# Substitutions in a minibinder against a metal-sulfur cluster assembly factor

The target was a metal-sulfur cluster assembly factor from Gammaproteobacteria.

Target sequence: MSAPDIGGRVRDALREVRDPCMTAAGLNLSIVDLGLLRAVRVDADRIEVDVTFTEPGCPFSHRLLDDLHRVLDGLPEAERTRLNIVWSPPWTPADMTATARGQFDAARQQLDPKTTRTIPVKEISR

Starting binder: SPVSKKEFKAMIKELKKEMKKKMPENYGEEQEELFDEMIEMFDQGYPEIVVRHLQFLMNLVLN

This is the structural model for those sequences.
């Protein structure tokens, strides 16, 4: 199986992995759709899977790590697959796919304009 | 400055209220359990981590 085919299969398998930190926000989306899967690098001897977090202190990171290991350990190529947690660049909502962004925007479109927060401008010495 | 448990729970209450109003189809028992776990972690000595995460969620949901 060629490297692009292996990379695609790994990405497809990871679509079942959800981020519990985003689930708490009502966004039960795969890490692929959230933009947390940063790379799948395949060579003859190794598959390197780079994953980030939405923030460095996610209280549910252990659940996410457990799910990542479960899925990767289930692959035919598991023995040569390595999981790497990467921290740069920091994740932002702009990293989400169009599908994930659409779900996020739809939830925000239910926002009553009168309930939108307005941050008061404090007097600033010039 | 540190967020008190009372302030933390009030922030959770406000976020729950807004999520139930704005995304009722995306709010259920799973979200309730995750928020309860955050409160437990606050009590167990991890207040900074859960406060940071709650602020992140509030920014994501309210903005």

Effects came from comparing predicted complexes, so structures and outcomes alike were computed, not measured.

## Binder helices 2 and 3

The first mutant was p.Glu37Arg/p.Asn63Leu. Binder Glu37, in helix 2, lay against target Phe60 and formed a salt bridge with target Arg63, while the binder's terminal Asn63 only grazed target Arg108. The mutant was predicted to bind less avidly than the starting binder, which remained the working design. It could not be placed reliably on the target. An arginine facing target Arg63 would replace attraction with repulsion, a plausible cause, although neither substitution was tried alone.

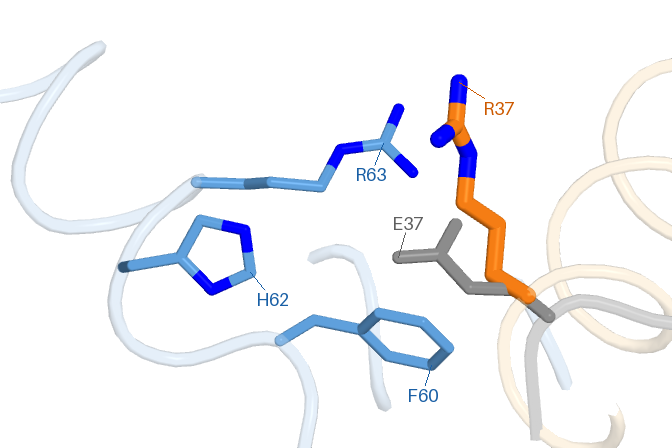
Close-up of p.Glu37Arg, with the old side chain in gray, the new one in orange and target Phe60, His62 and Arg63 in blue. Only one of the repeated predictions is pictured each time, with dashes for its possible hydrogen bonds; the description keeps to bonds found in a majority of the models.

In p.Glu30Pro/p.Met38His, both substitutions fell in helix 2, where Glu30 had touched target Thr23 and Met38 had touched target Phe60. Modelled binding was tentatively reduced, and the pair was dropped. No dependable binding mode emerged. Proline may have disturbed the helix, or histidine may have been too polar a partner for the target's phenyl ring.

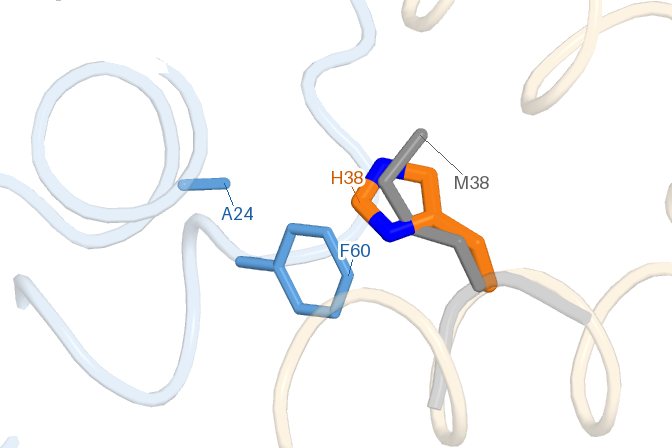
The p.Met38His substitution beside target Ala24 and Phe60.

Mutant p.Tyr46Lys/p.Ile49Leu changed a loop tyrosine with no lasting target contact and a helix 3 isoleucine that rested on target Pro59. In the predictions it seemed to bind about as strongly as the working design, and it was not kept. Binder Leu49 reached target Gly57 as well as Pro59, and binder Met41 met target Phe60. Exchanging one aliphatic isomer for another probably preserved the packing that mattered.

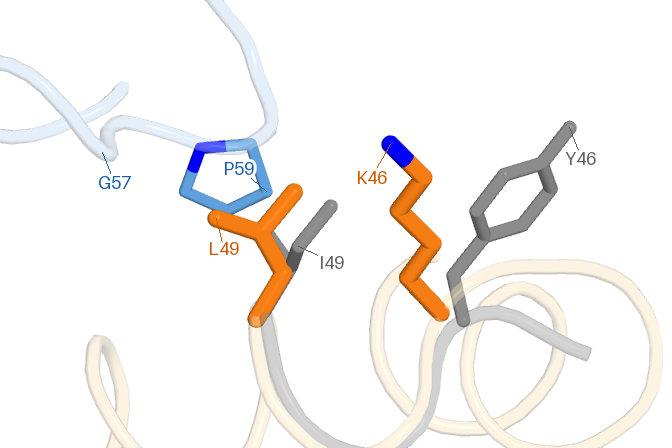
The p.Tyr46Lys/p.Ile49Leu substitutions with target Gly57 and Pro59, the old binder laid onto the new pose.

The p.Leu34Phe substitution enlarged a helix 2 residue nestled among target Thr23, Ala24 and Phe60. With it in place, the binder was expected to bind worse, so leucine stayed. The mutant's position on the target was uncertain. A rigid aromatic ring may have been too bulky for the space that leucine filled.

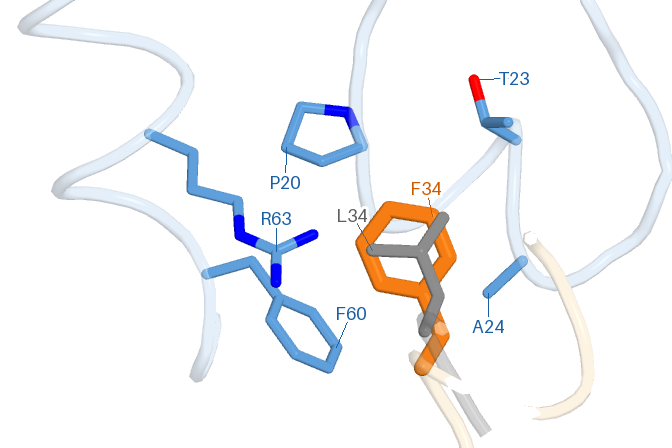
The p.Leu34Phe substitution among target Pro20, Thr23, Ala24, Phe60 and Arg63.

Next, p.Gln55Arg added a positive charge in helix 3, where the glutamine had made no consistent target contact. It was computed to be about as effective a binder as the working design and was set aside. The arginine found no regular partner either, which probably explained the indifference.

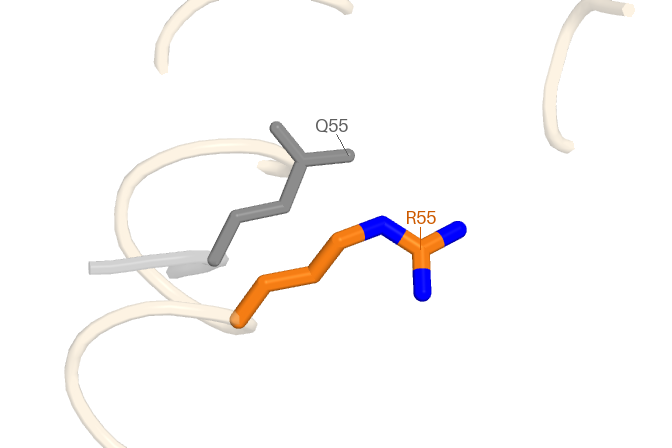
The p.Gln55Arg substitution, with no target residue near enough to be drawn.

On its own, p.Ile49Leu revisited the binder's contact with target Pro59. This mutant was predicted to bind about as well as the working design, which stayed unchanged. Leucine again touched target Gly57 and Pro59, and binder Met58 picked up target Ile119. Extra contacts evidently did not guarantee a better fit.

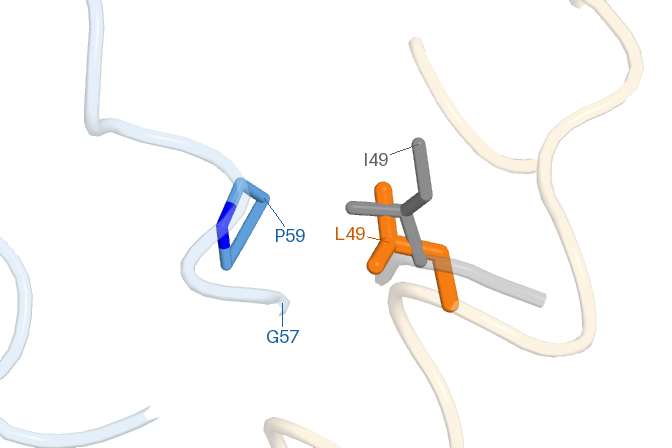
The p.Ile49Leu substitution next to target Gly57 and Pro59.

Mutant p.Ile49Met/p.Gln55Arg replaced the same isoleucine over target Pro59, along with the glutamine that lacked a partner. Computed binding was tentatively improved, and both substitutions entered the working design. Binder Met49 still lay on target Pro59, Arg55 remained unengaged, and binder Met41 gained target Phe60. Since p.Gln55Arg alone had been neutral, the flexible methionine was the likelier contributor, perhaps by fitting the proline ring more closely, though a joint effect was not excluded.

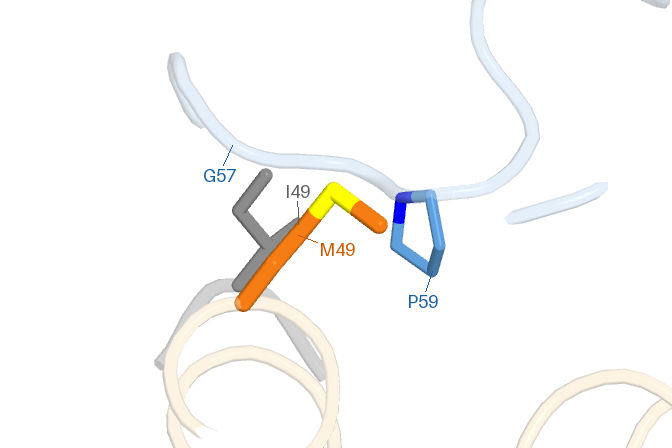
The p.Ile49Met substitution with target Gly57 and Pro59.

## Around target Cys21 to Gly26

In p.Met23Leu/p.Gln31Glu, the binder's loop methionine had contacted target Ala107 and Arg108. Its helix 2 glutamine had hydrogen-bonded to the backbone of target Thr23 and touched target Ala24. The modelled mutant seemed to bind less strongly than the working design and was discarded. Binder Leu23 lay against target Gly26 and Ala107, while Glu31 touched target Thr23 without the hydrogen bond. Glutamate lacks glutamine's amide donor, which could explain the loss, but the loop substitution may also have mattered.

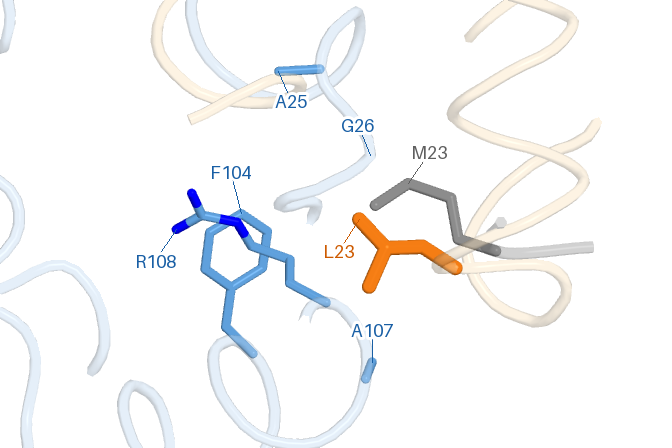
The p.Met23Leu substitution near target Gly26, Ala107 and Arg108.

The p.His53Phe substitution altered a helix 3 residue that touched target Cys21, Glu55 and Pro59 and hydrogen-bonded to that glutamate. With phenylalanine in place, the binder was expected to bind far better, and it became the working design. The new ring contacted target Cys21, Ala24, Cys58, Pro59 and Phe60, while binder Gln31 lost its contact with target Ala24. Filling this largely nonpolar pocket was apparently worth much more than the hydrogen bond given up.

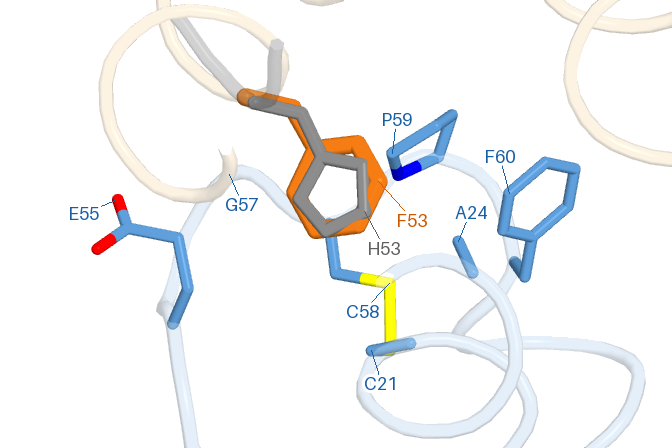
The p.His53Phe substitution amid target Cys21, Ala24, Glu55, Cys58, Pro59 and Phe60.

One helical turn along, p.Leu57Trp replaced a leucine lying on target Ala24 and Ala25. It was computed to be a far weaker binder than the working design and was rejected. Tryptophan touched target Ala25 and Leu111, but the binder shifted and, despite new contacts elsewhere, its Phe53 lost target Ala24, Cys58 and Phe60. The large indole probably levered that phenylalanine partly out of its pocket.

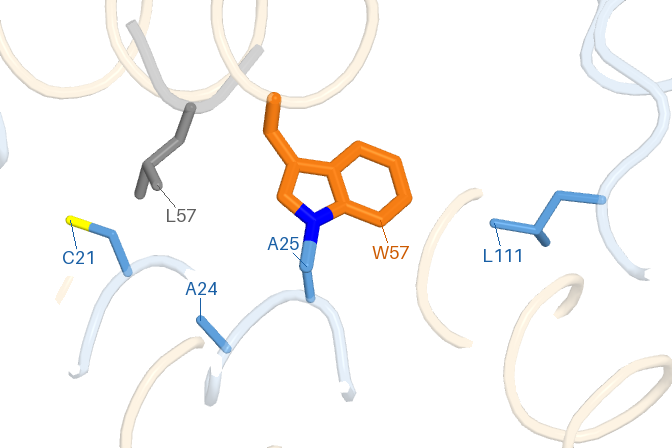
The p.Leu57Trp substitution with target Cys21, Ala24, Ala25 and Leu111.

Mutant p.Asn26Leu/p.Phe53Ile changed a loop asparagine, hydrogen-bonded to the backbone of target Gly26, and the ring in the pocket by target Cys21. It was predicted to bind far less avidly than the working design and was not retained. Binder Leu26 touched target Gly26 and Ala107 with no hydrogen bond. Binder Ile53 reached only target Glu55, Gly57, Cys58 and Pro59, and binder Leu57 came away from target Ala24 and Ala25. An underfilled pocket and a lost polar anchor could both have contributed.

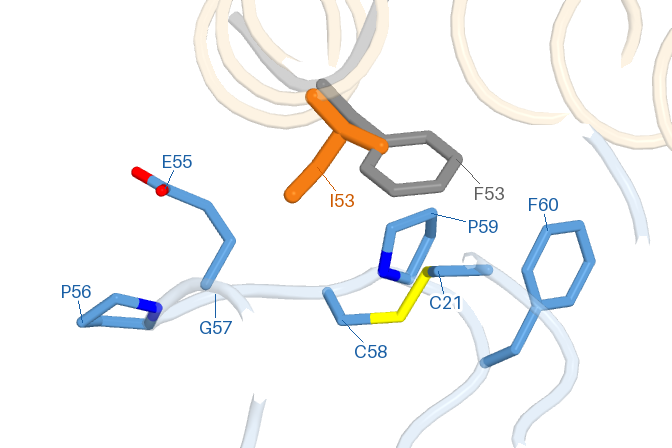
The p.Phe53Ile substitution beside target Cys21 and the stretch from Glu55 to Phe60.

With p.Gln31Leu, a nonpolar side chain replaced the amide bonded to the backbone of target Thr23. Modelled binding appeared greatly reduced, and glutamine was kept. Leucine still touched the threonine but could not hydrogen-bond to it. Binder Met41 lost target Phe60, and gains elsewhere, including a salt bridge from binder Glu18 to target Arg117, did not compensate. Together with the earlier glutamate, this suggested that the position needed a hydrogen-bond donor.

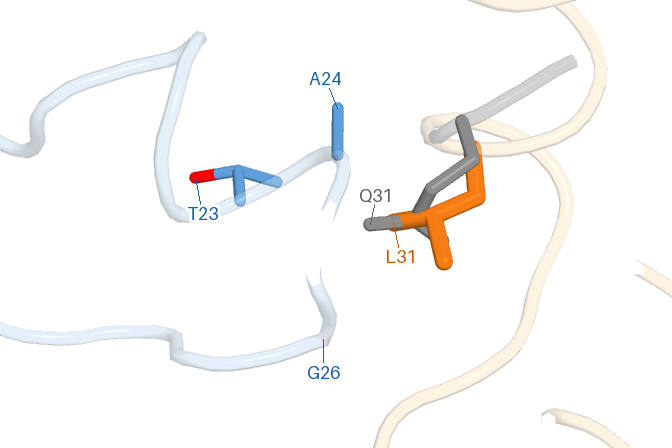
The p.Gln31Leu substitution facing target Thr23, Ala24 and Gly26.

In p.Lys22Ser/p.Phe53Trp, the helix 1 lysine had only brushed the target between Ala107 and Asp112, whereas the phenylalanine had filled the pocket between target Cys21 and Phe60. The predicted mutant seemed to bind far less strongly than the working design and was dropped. Binder Ser22 contacted target Gln110 and Leu111. Binder Trp53 kept target Cys21, Cys58 and Pro59 and added Glu55, but lost Ala24 and Phe60. Tryptophan was possibly too large to seat fully, although the serine's share was unknown.

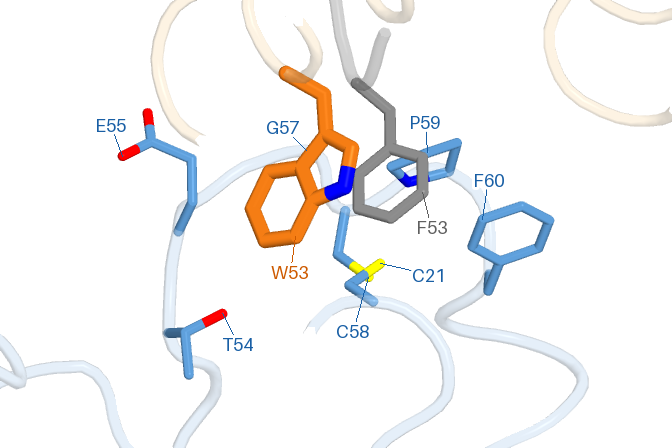
The p.Phe53Trp substitution with target Cys21, Glu55, Cys58, Pro59 and Phe60.

## Opposite target Ala24, Ala25, Pro59 and Phe60

The p.Met38Tyr substitution put an aromatic ring where a helix 2 methionine had met target Phe60. The resulting binder was expected to bind worse, so the working design stood. Tyrosine contacted target Pro59 instead, binder Met49 and Val50 both lost that proline, and binder Phe53 lost target Ala24. The stiffer, larger side chain seemed to displace its neighbors.

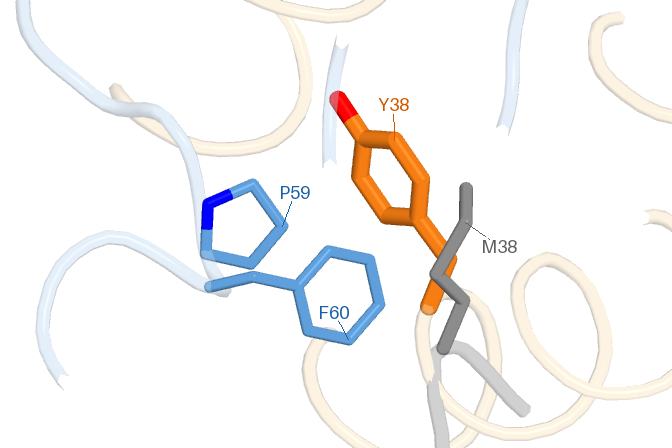
The p.Met38Tyr substitution by target Pro59 and Phe60.

Mutant p.Glu37Phe/p.Met38Trp replaced two binder residues that lay on target Phe60, the glutamate also pairing with target Arg63. It was computed to be a far weaker binder and was discarded. No trustworthy arrangement of the complex was obtained, so new contacts could not be assigned. Loss of the salt bridge and crowding were both plausible causes.

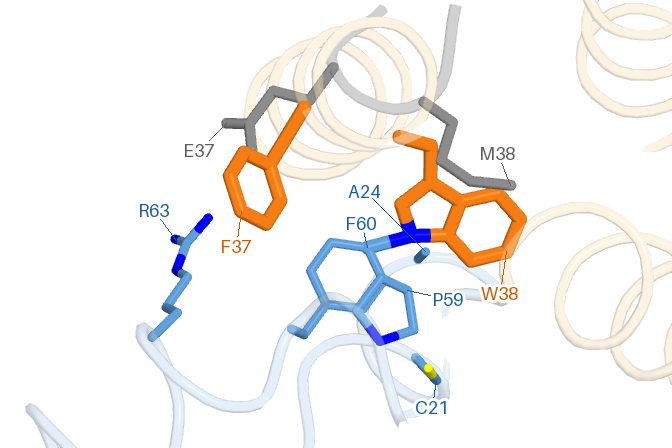
The p.Glu37Phe/p.Met38Trp substitutions near target Pro59, Phe60 and Arg63.

In helix 1, p.Met19Gln made a residue resting on target Ala25 polar. The mutant was predicted to bind less avidly than the working design and was not adopted. Glutamine hydrogen-bonded to the backbone of target Ala24 and Ala25, while binder Val50 lost target Pro59. The new bonds may not have repaid the cost of stripping water from an amide and giving up methionine's packing.

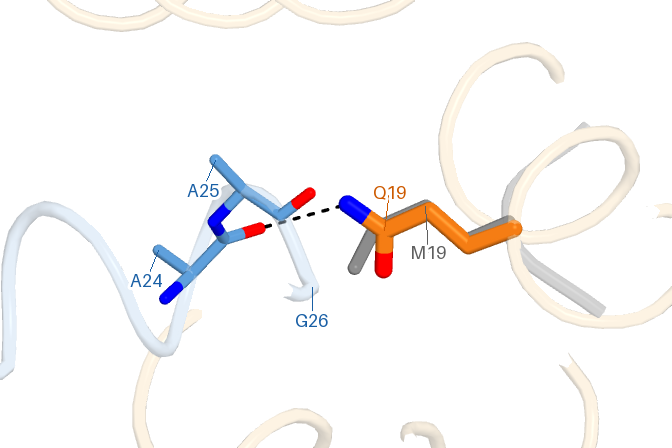
The p.Met19Gln substitution with target Ala24, Ala25 and Gly26, the old binder laid onto the new pose.

Mutant p.Lys21Glu/p.Leu34Met reversed a helix 1 charge that had no stable target partner and replaced the leucine among target Thr23, Ala24 and Phe60. Computed binding was tentatively unchanged, and neither substitution was carried forward. Binder Glu21 stayed unengaged, while Met34 kept the leucine's contacts and added target Pro20. Flexible methionine could apparently adapt to this space where phenylalanine could not.

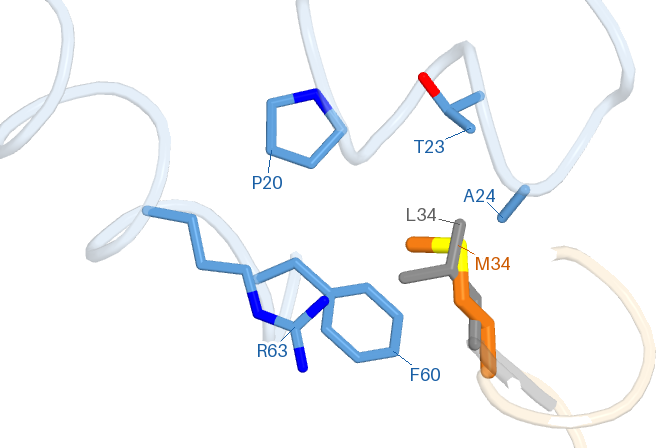
The p.Leu34Met substitution among target Pro20, Thr23, Ala24 and Phe60.

The p.Met41Val substitution shortened a helix 2 side chain that touched target Pro59 and Phe60. In the predictions this mutant seemed to bind more strongly, and it became the working design. Valine kept only the proline contact. Binder Met49 and Phe53 gained target Gly57, and binder Arg52 met target Glu55, although binder Val50 lost target Pro59. The smaller side chain may have let helix 3 settle closer to this target loop.

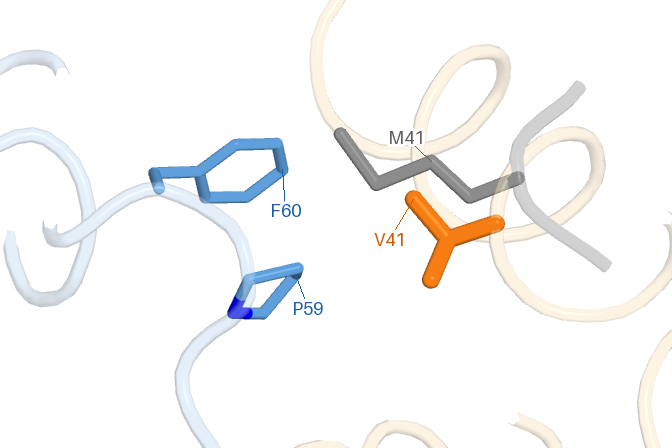
The p.Met41Val substitution beside target Pro59 and Phe60.

## The whole interface

The best design carried p.Met41Val/p.Ile49Met/p.His53Phe/p.Gln55Arg. It was predicted to bind far better than the starting binder, with a confidently modelled interface.

Final binder: SPVSKKEFKAMIKELKKEMKKKMPENYGEEQEELFDEMIEVFDQGYPEMVVRFLRFLMNLVLN

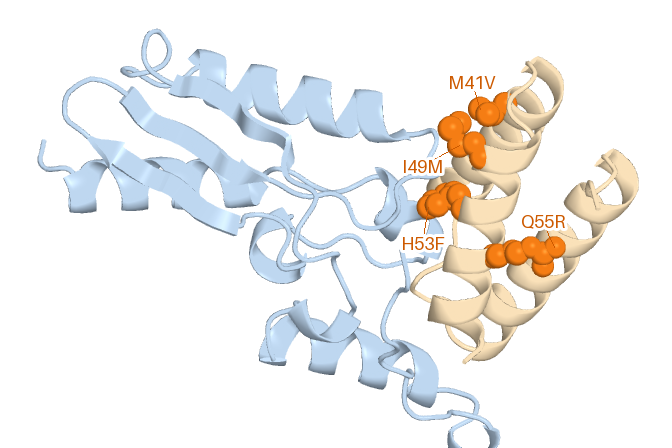
The final complex, with the target in pale blue, the binder in pale orange and the side chains that differ from the start as orange spheres.

The predictions favored a closely fitted nonpolar core, centered on binder Phe53 in the pocket lined by target Cys21, Ala24, Cys58, Pro59 and Phe60. Histidine fared far worse there, as did double mutants carrying isoleucine or tryptophan. Around that ring, they favored nonaromatic hydrophobic binder residues: compact Val41 and probably Met49 on target Pro59, Met38 on target Phe60, leucine or methionine at position 34, and Met19 and Leu57 on target Ala25. Binder Phe56, Leu60 and Val61 extended the packing but were never varied.

Among polar contacts, the predictions most clearly favored the hydrogen bond from binder Gln31 to the backbone of target Thr23. Binder Asn26, bonded to target Gly26, and binder Glu37, paired with target Arg63, also looked worth keeping, though they were changed only in double mutants. Binder positions 21, 46 and 55, outside the contact surface, tolerated changes of charge. The predictions disfavored aromatic bulk at binder positions 34, 38 and 57, a polar amide at 19, and the loss of the donor at 31.